A phenylalanine sticks out from a helix of the target, the uncharacterized 14.6 kDa protein in the sodA1 3' region of Leptolyngbya boryana. It belongs to a hydrophobic patch rimmed with acidic residues, against which an 81-residue minibinder lays two helices. The structures and binding effects described here are a prediction model's presumably reasonable guesses, and none has been measured.

Target sequence: MQTLAQMDILVVDDDPDTRDLLRFMLEDEGAIVTVAPNAKEALSLLERELPKLLVSDVAMPEMDGFELIGRVRELPKGETLPAIALTAYAREEDRQAALRSGFNDYLTKPVDPLELIRLVQQYCLAFPPDA

Starting binder: STVRITVRFEGDDPEQLRQAVEWILRIARRFGLDVEVRVEGDTVTIEVRGLSPRQATAIAAYVRIIARELGLEVRVEVETD

Folding the sequences together gives this model.
């Protein structure tokens, strides 16, 4: 079953294994997945066209996910783009930091593939693709 | 043709080895893959069979992520059946 068909999703993570895993899991559900290895490339893509959903690692060199989401929220129509943070930290303080930065939700690492799919479905199905 | 992955985790903390096995079994079950697990002291060997090449790439990536997160040594061998 392809519950994410025609959903454009951007995944940002500097770890190639994470990019490979997340691309496969989401594409297996029918999504159209674009990957970026750093925040700078992600911003270039986002400035051209917003996806349906952004999934971004927080801990990235040079520009981290907190700075990335801050920039995204300043883009035209970026203030409402659903965005999920990937974080190594499960403390309440870390969760609140992600939400204050502008993310809508988060997943702790190592990523549980079933929780990833459920959360992505939640945000994509709440805002279906433009018809 | 299908692919087979053989994963060997090594570590001195049995809880971390158990967690690694649990995570691999969860993803293998999600895709209906054939899995064999052998435990020998500080070493766990997991064989996953019946994978497509794309599944093999994803499973190998996940295995490496798990090993790094749990601080386990890992060796992954991939063979075409």
């Amino acid at each position: 079953m392809q519950t994410l068909a025609q959903m454009d999703i951007l995944v940002v993570d500097d770890d190639p294994d994470t990019r490979d895993l997340l691309r496969f899991m989401l594409e297996d559900e029918g999504a159209i997945v674009t990957v970026a290895p750093n925040a700078k490339e992600a911003l270039s893509l986002l400035e051209r066209e917003l996806p349906k959903l952004l999934v971004s690692d927080v801990a990235m060199p040079e520009m981290d996910g907190f700075e990335l989401i801050g920039r995204v929220r300043e883009l035209p129509k970026g203030e409402t783009l659903p965005a999920i943070a990937l974080t190594a930290y499960a403390r309440e303080e870390d969760r609140q930091a992600a939400l204050r930065s502008g993310f809508n939700d988060y997943l702790t690492k190592p990523v549980d593939p079933l929780e990833l799919i459920r959360l992505v479905q939640q945000y994509c199905l709440a805002f279906p693709p433009d018809a | 043709s299908t692919v087979r992955i053989t994963v060997r985790f090594e570590g001195d903390d049995p809880e971390q080895l158990r967690q690694a096995v649990e995570w691999i079994l969860r993803i293998a079950r999600r895709f209906g893959l054939d899995v064999e697990v052998r435990v020998e002291g500080d070493t766990v060997t997991i064989e996953v069979r019946g994978l497509s090449p794309r599944q093999a790439t994803a499973i190998a990536a996940y295995v490496r992520i798990i090993a790094r997160e749990l601080g386990l040594e890992v060796r992954v061998e991939v063979e075409t059946d």

That phenylalanine, F24, meets binder residues F31, R54, Q55 and A58. Further along, the binder's W23, I27, Y62 and E69 cover the target's P110 to P113 stretch, while I65 rests on target D17, T18 and L21. Binder arginines pair with the acidic rim: R26 with D112, R30 with E29, R54 with E27, R64 with D17, and R68 with D15 and D17. Each candidate is made from, and compared with, the best design so far, called the parent.

The first candidate, F31L/Q55E/E69Y, leaves predicted binding about the same. In helix 1, the smaller L31 keeps target F24 but gives up M25, which binder I27 picks up. In helix 2, E55 and Y69 inherit their predecessors' contacts with target F24 and P110. Binder Y62 loses its hydrogen bond to the target's V111 backbone, and I65 slips off T18 and L21, at no apparent net cost. The starting design remains the parent.

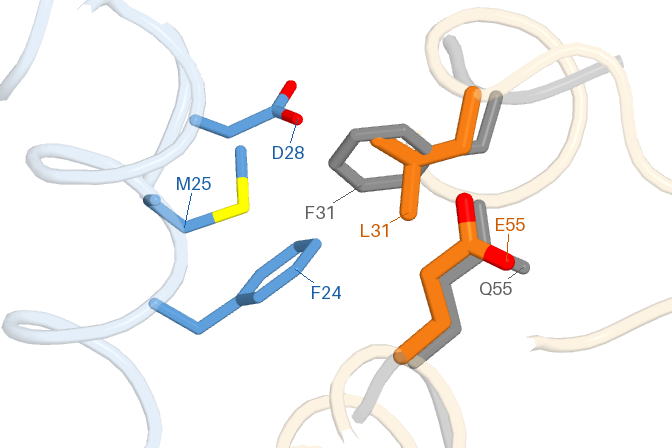
F31L and Q55E beside target F24, M25 and D28, with old side chains gray, new ones orange and target residues blue. In every panel, a dashed line is a polar contact in that particular model; only those that persist from model to model count as bonds in the text.

W23L/R26M/A58S is predicted to impair binding severely and is discarded. L23 still lies against target P110 and D112, and S58 against F24, but neutral M26 can only touch D112 where arginine forms a salt bridge. Losing that charge pair is a plausible cause, though shrinking the tryptophan or placing a hydroxyl against a phenyl ring may matter too.

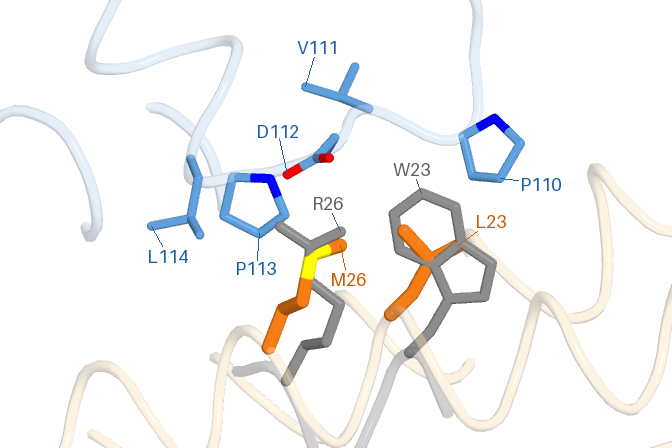
W23L and R26M next to the target stretch from P110 to L114.

With F31L/I65L, predicted binding is impaired, so the parent stands. L31 again loses target M25, while L65 keeps D17 and L21 but misses T18. Since F31L appears harmless in the first candidate, suspicion falls on I65L. That candidate also loses the T18 contact, so isoleucine's β-branched shape may count for more than any single contact.

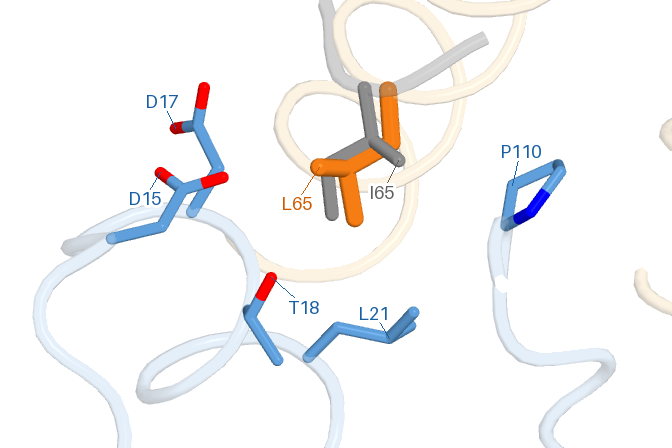
I65L among target D15, D17, T18, L21 and P110.

Q19A/F31L/T57K/E69Y is predicted to improve binding slightly and becomes the parent. Y69 replaces a carboxylate with a ring against target P110, a pairing that generally suits proline. Binder I66 now reaches P110 too, and I27 gains target M25. K57 only grazes target D20, which threonine rests against, and position 19 stays off the interface. The first candidate also carries F31L and E69Y, so these two do not guarantee a gain, and the credit goes to the combination.

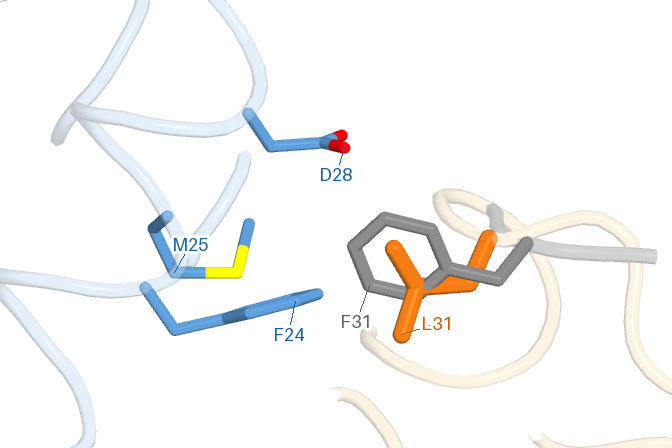
F31L with target F24, M25 and D28.

A19Q/E22A/T80E makes no appreciable difference to predicted binding and is not kept. Positions 19 and 22 in helix 1 and 80 in strand 4 have no lasting contact with the target, before or after. Elsewhere, binder K57 settles onto target D20, while W23 leaves P110 and I27 leaves M25.

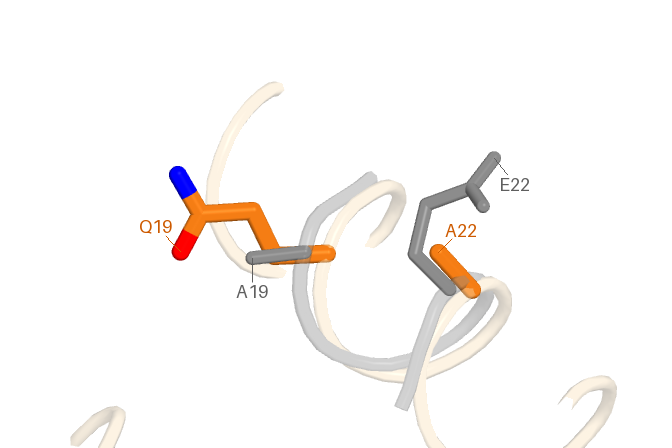
A19Q and E22A, with no target residue near enough to draw.

After A19Q/Y69H, predicted binding is again level, and the parent stays. Histidine lies on target P110 as tyrosine does, suggesting that a smaller ring can serve. Binder I27 loses target M25, and both W23's packing and R26's salt bridge with target D112 disappear. The loss of that bridge alone is therefore unlikely to explain the large drop with W23L/R26M/A58S.

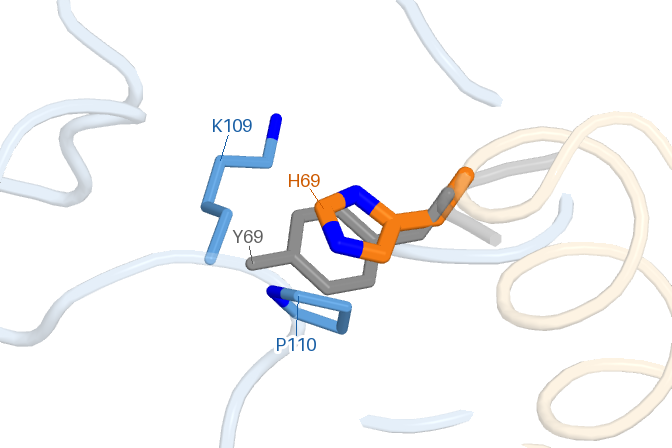
Y69H beside target K109 and P110.

R30Y/E47R/Y62W/V78I brings a slight predicted improvement in binding, and all four mutations are carried forward. At binder position 30, a hydrogen bond replaces the salt bridge to target E29, and the ring extends the packing from L114 to M25 and I117. W62 keeps target L21 and P113 and spreads over P110 and V111, without tyrosine's hydrogen bond to the backbone. Broader burial of the hydrophobic patch is a likely reason, since the strand positions 47 and 78 lie off the interface, but neither ring is tested alone.

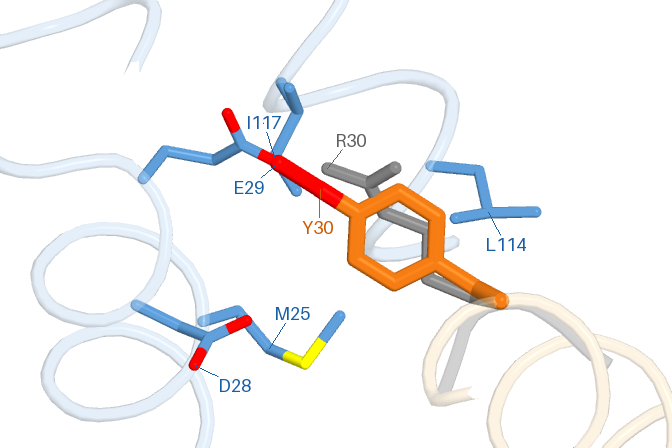
R30Y among target M25, D28, E29, L114 and I117.

Y69F/T80E is predicted to bind about as well as the parent and is set aside. F69 stays on target P110, so the tyrosine hydroxyl looks dispensable, and E80 does not engage the target. Binder Y30 takes over target P113 from W62, while Y30 and I27 both let go of M25.

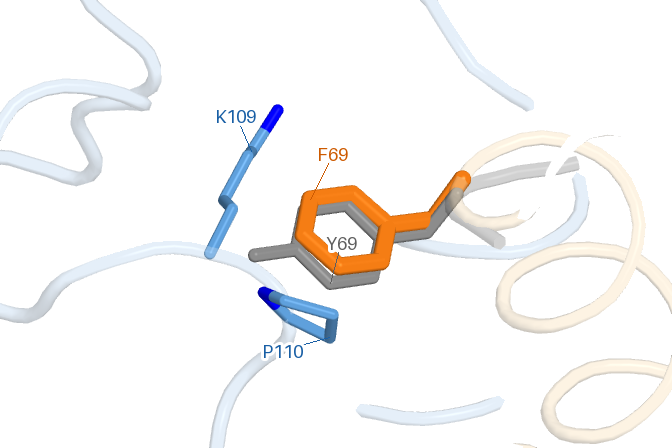
Y69F next to target K109 and P110.

The single mutation E10T probably impairs predicted binding and is dropped. Neither side chain at this strand 1 position holds on to the target. Binder Y30 trades packing on target M25 and L114 for P113 and a hydrogen bond to the M25 backbone, and I27 also loses M25. These indirect shifts offer no clear explanation.

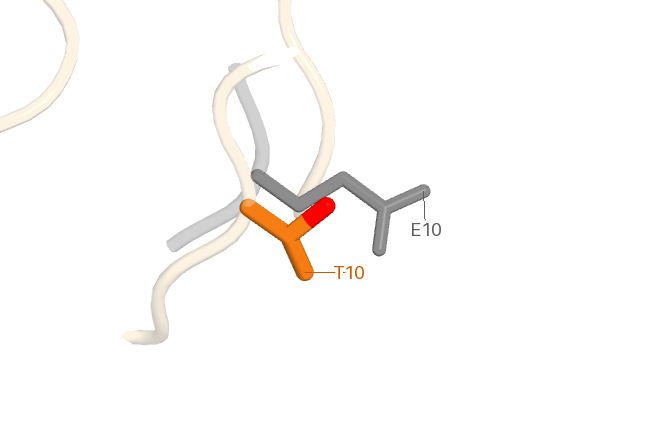
E10T, with no target residue close enough to show.

V7I/Y69F is predicted to impair binding, leaving the parent in place. F69 still covers target P110, binder R29 gains target L114, and Y30 and I27 shift as they do with E10T. Because Y69F is tolerated alongside T80E, V7I is the likelier cause. It sits in strand 1 without touching the target, so its extra bulk might act through the binder's own fold.

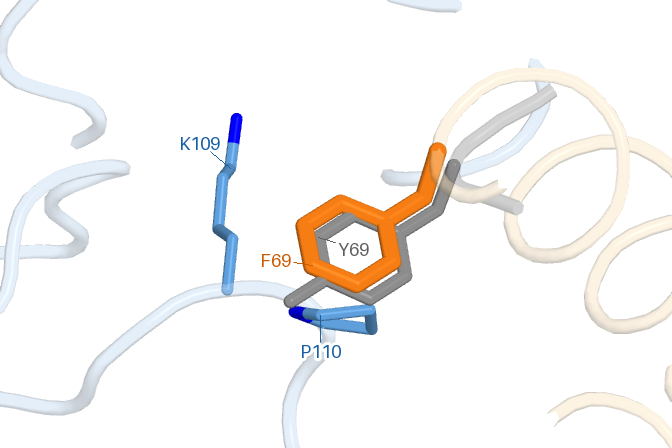
Y69F with the target loop residues K109 and P110.

For A19Q/R47E/T80E, predicted binding holds steady, and the mutations are not retained. All three lie outside the interface. Binder Y69 gains target K109, I27 loses M25, Y30 loses I117, and R26 comes near the like-charged target R118. Added negative charge on these strands seems tolerable despite the acidic site.

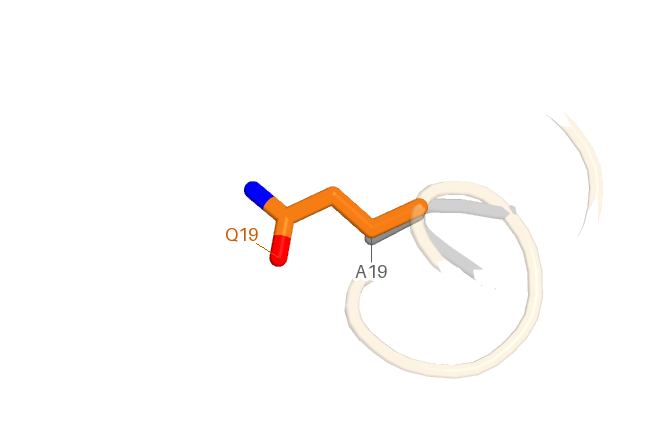
A19Q, with no target residue within drawing range.

A19Q/R29E/A60R/Y69F is predicted to improve binding and becomes the parent. F69 keeps the ring on target P110, and the only new contact is between binder W62 and target D112. A19Q and Y69F appear earlier without benefit, which points tentatively to R29E in helix 1 or A60R in helix 2. Neither makes a steady target contact. They might alter helix stability or longer-range electrostatics, but the contacts do not settle the matter.

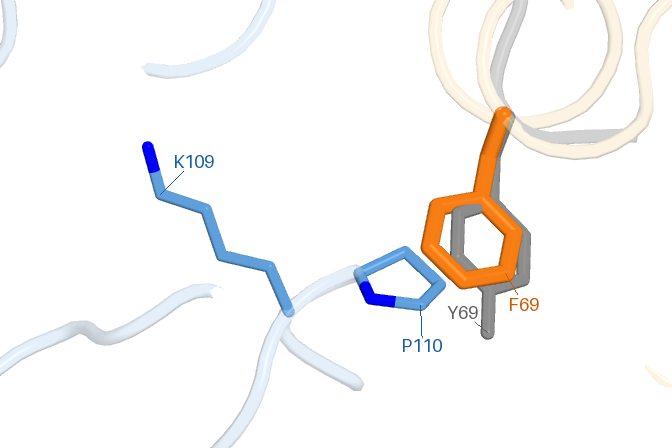
Y69F alongside target K109 and P110.

I27L/W62F has little effect on predicted binding and is not adopted. Where I27 touches target M25, P113 and L114, leucine keeps only P113. F62 retains target L21 but loses tryptophan's reach over P110 to P113. Binder W23 and R26 gain packing on target D112, and Y30 moves from M25 and L114 to P113, which may partly compensate.

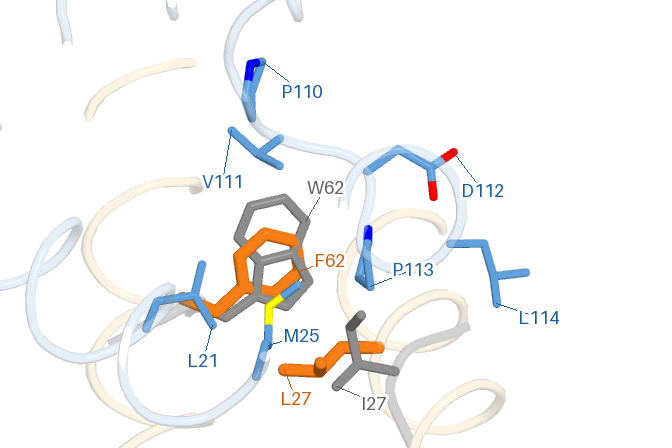
W62F and I27L with target L21, M25 and P110 to L114.

Y30G/R54N/R68K leaves predicted binding essentially unchanged, and the parent is retained. G30 merely brushes target L114, without tyrosine's contacts to M25 and E29. N54 keeps target F24 and gains D28 but loses the E27 salt bridge, and K68 does not maintain arginine's bridges to D15 and D17. The binder appears to resettle: L31 moves from target F24 to L114, S52 hydrogen-bonds to D28, and K57 replaces Q55 on F24. These new contacts may offset the losses.

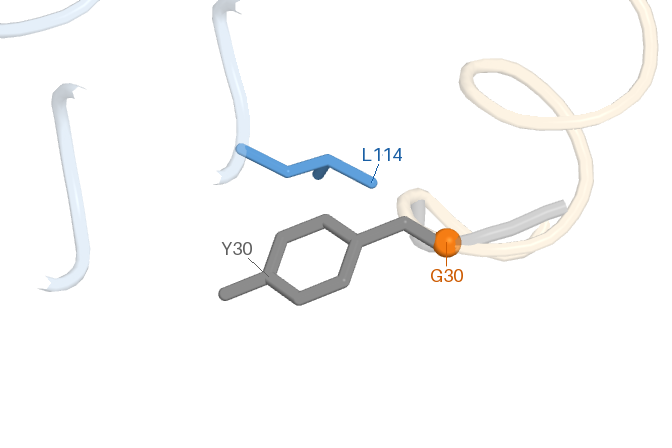
Y30G near target L114, with the old binder laid onto the new pose.

The best design overall is the parent produced by A19Q/R29E/A60R/Y69F. It differs from the start by R29E/R30Y/F31L/E47R/T57K/A60R/Y62W/E69F/V78I, which together are predicted to improve binding greatly, and its interface is modelled with confidence.

Final binder: STVRITVRFEGDDPEQLRQAVEWILRIAEYLGLDVEVRVEGDTVTIRVRGLSPRQAKAIRAWVRIIARFLGLEVRVEIETD

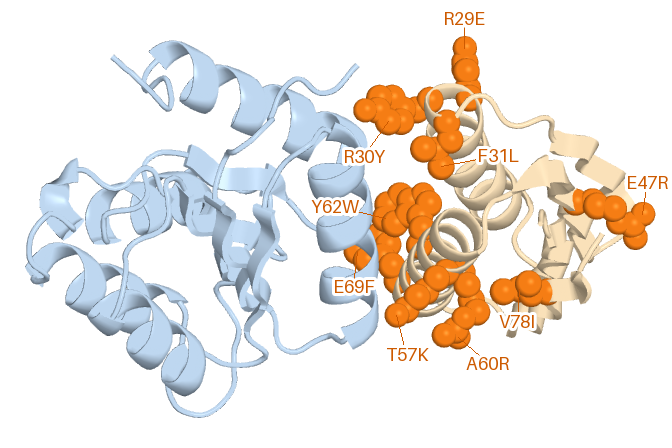
The final complex, with the target pale blue, the binder pale orange and side chains that differ from the start as orange spheres.

The predictions favor a binder that covers this target's hydrophobic patch broadly. Aromatic side chains suit position 62 between target L21 and the P110 loop, position 69 on P110, and position 30 over M25 and L114, where a hydroxyl also reaches target E29. Binder I27 fills in beside P113, while L31 and a small A58 flank F24. Arginines at 26, 54, 64 and 68 match the acidic rim, although several of their salt bridges, like the large side chains at 30 and 62, can be given up when other contacts shift.

The models argue against replacing W23, R26 and A58 together and, less firmly, against leucine in place of I65. They also favor leaving V7 and E10 alone in the binder's first strand, even though neither touches the target.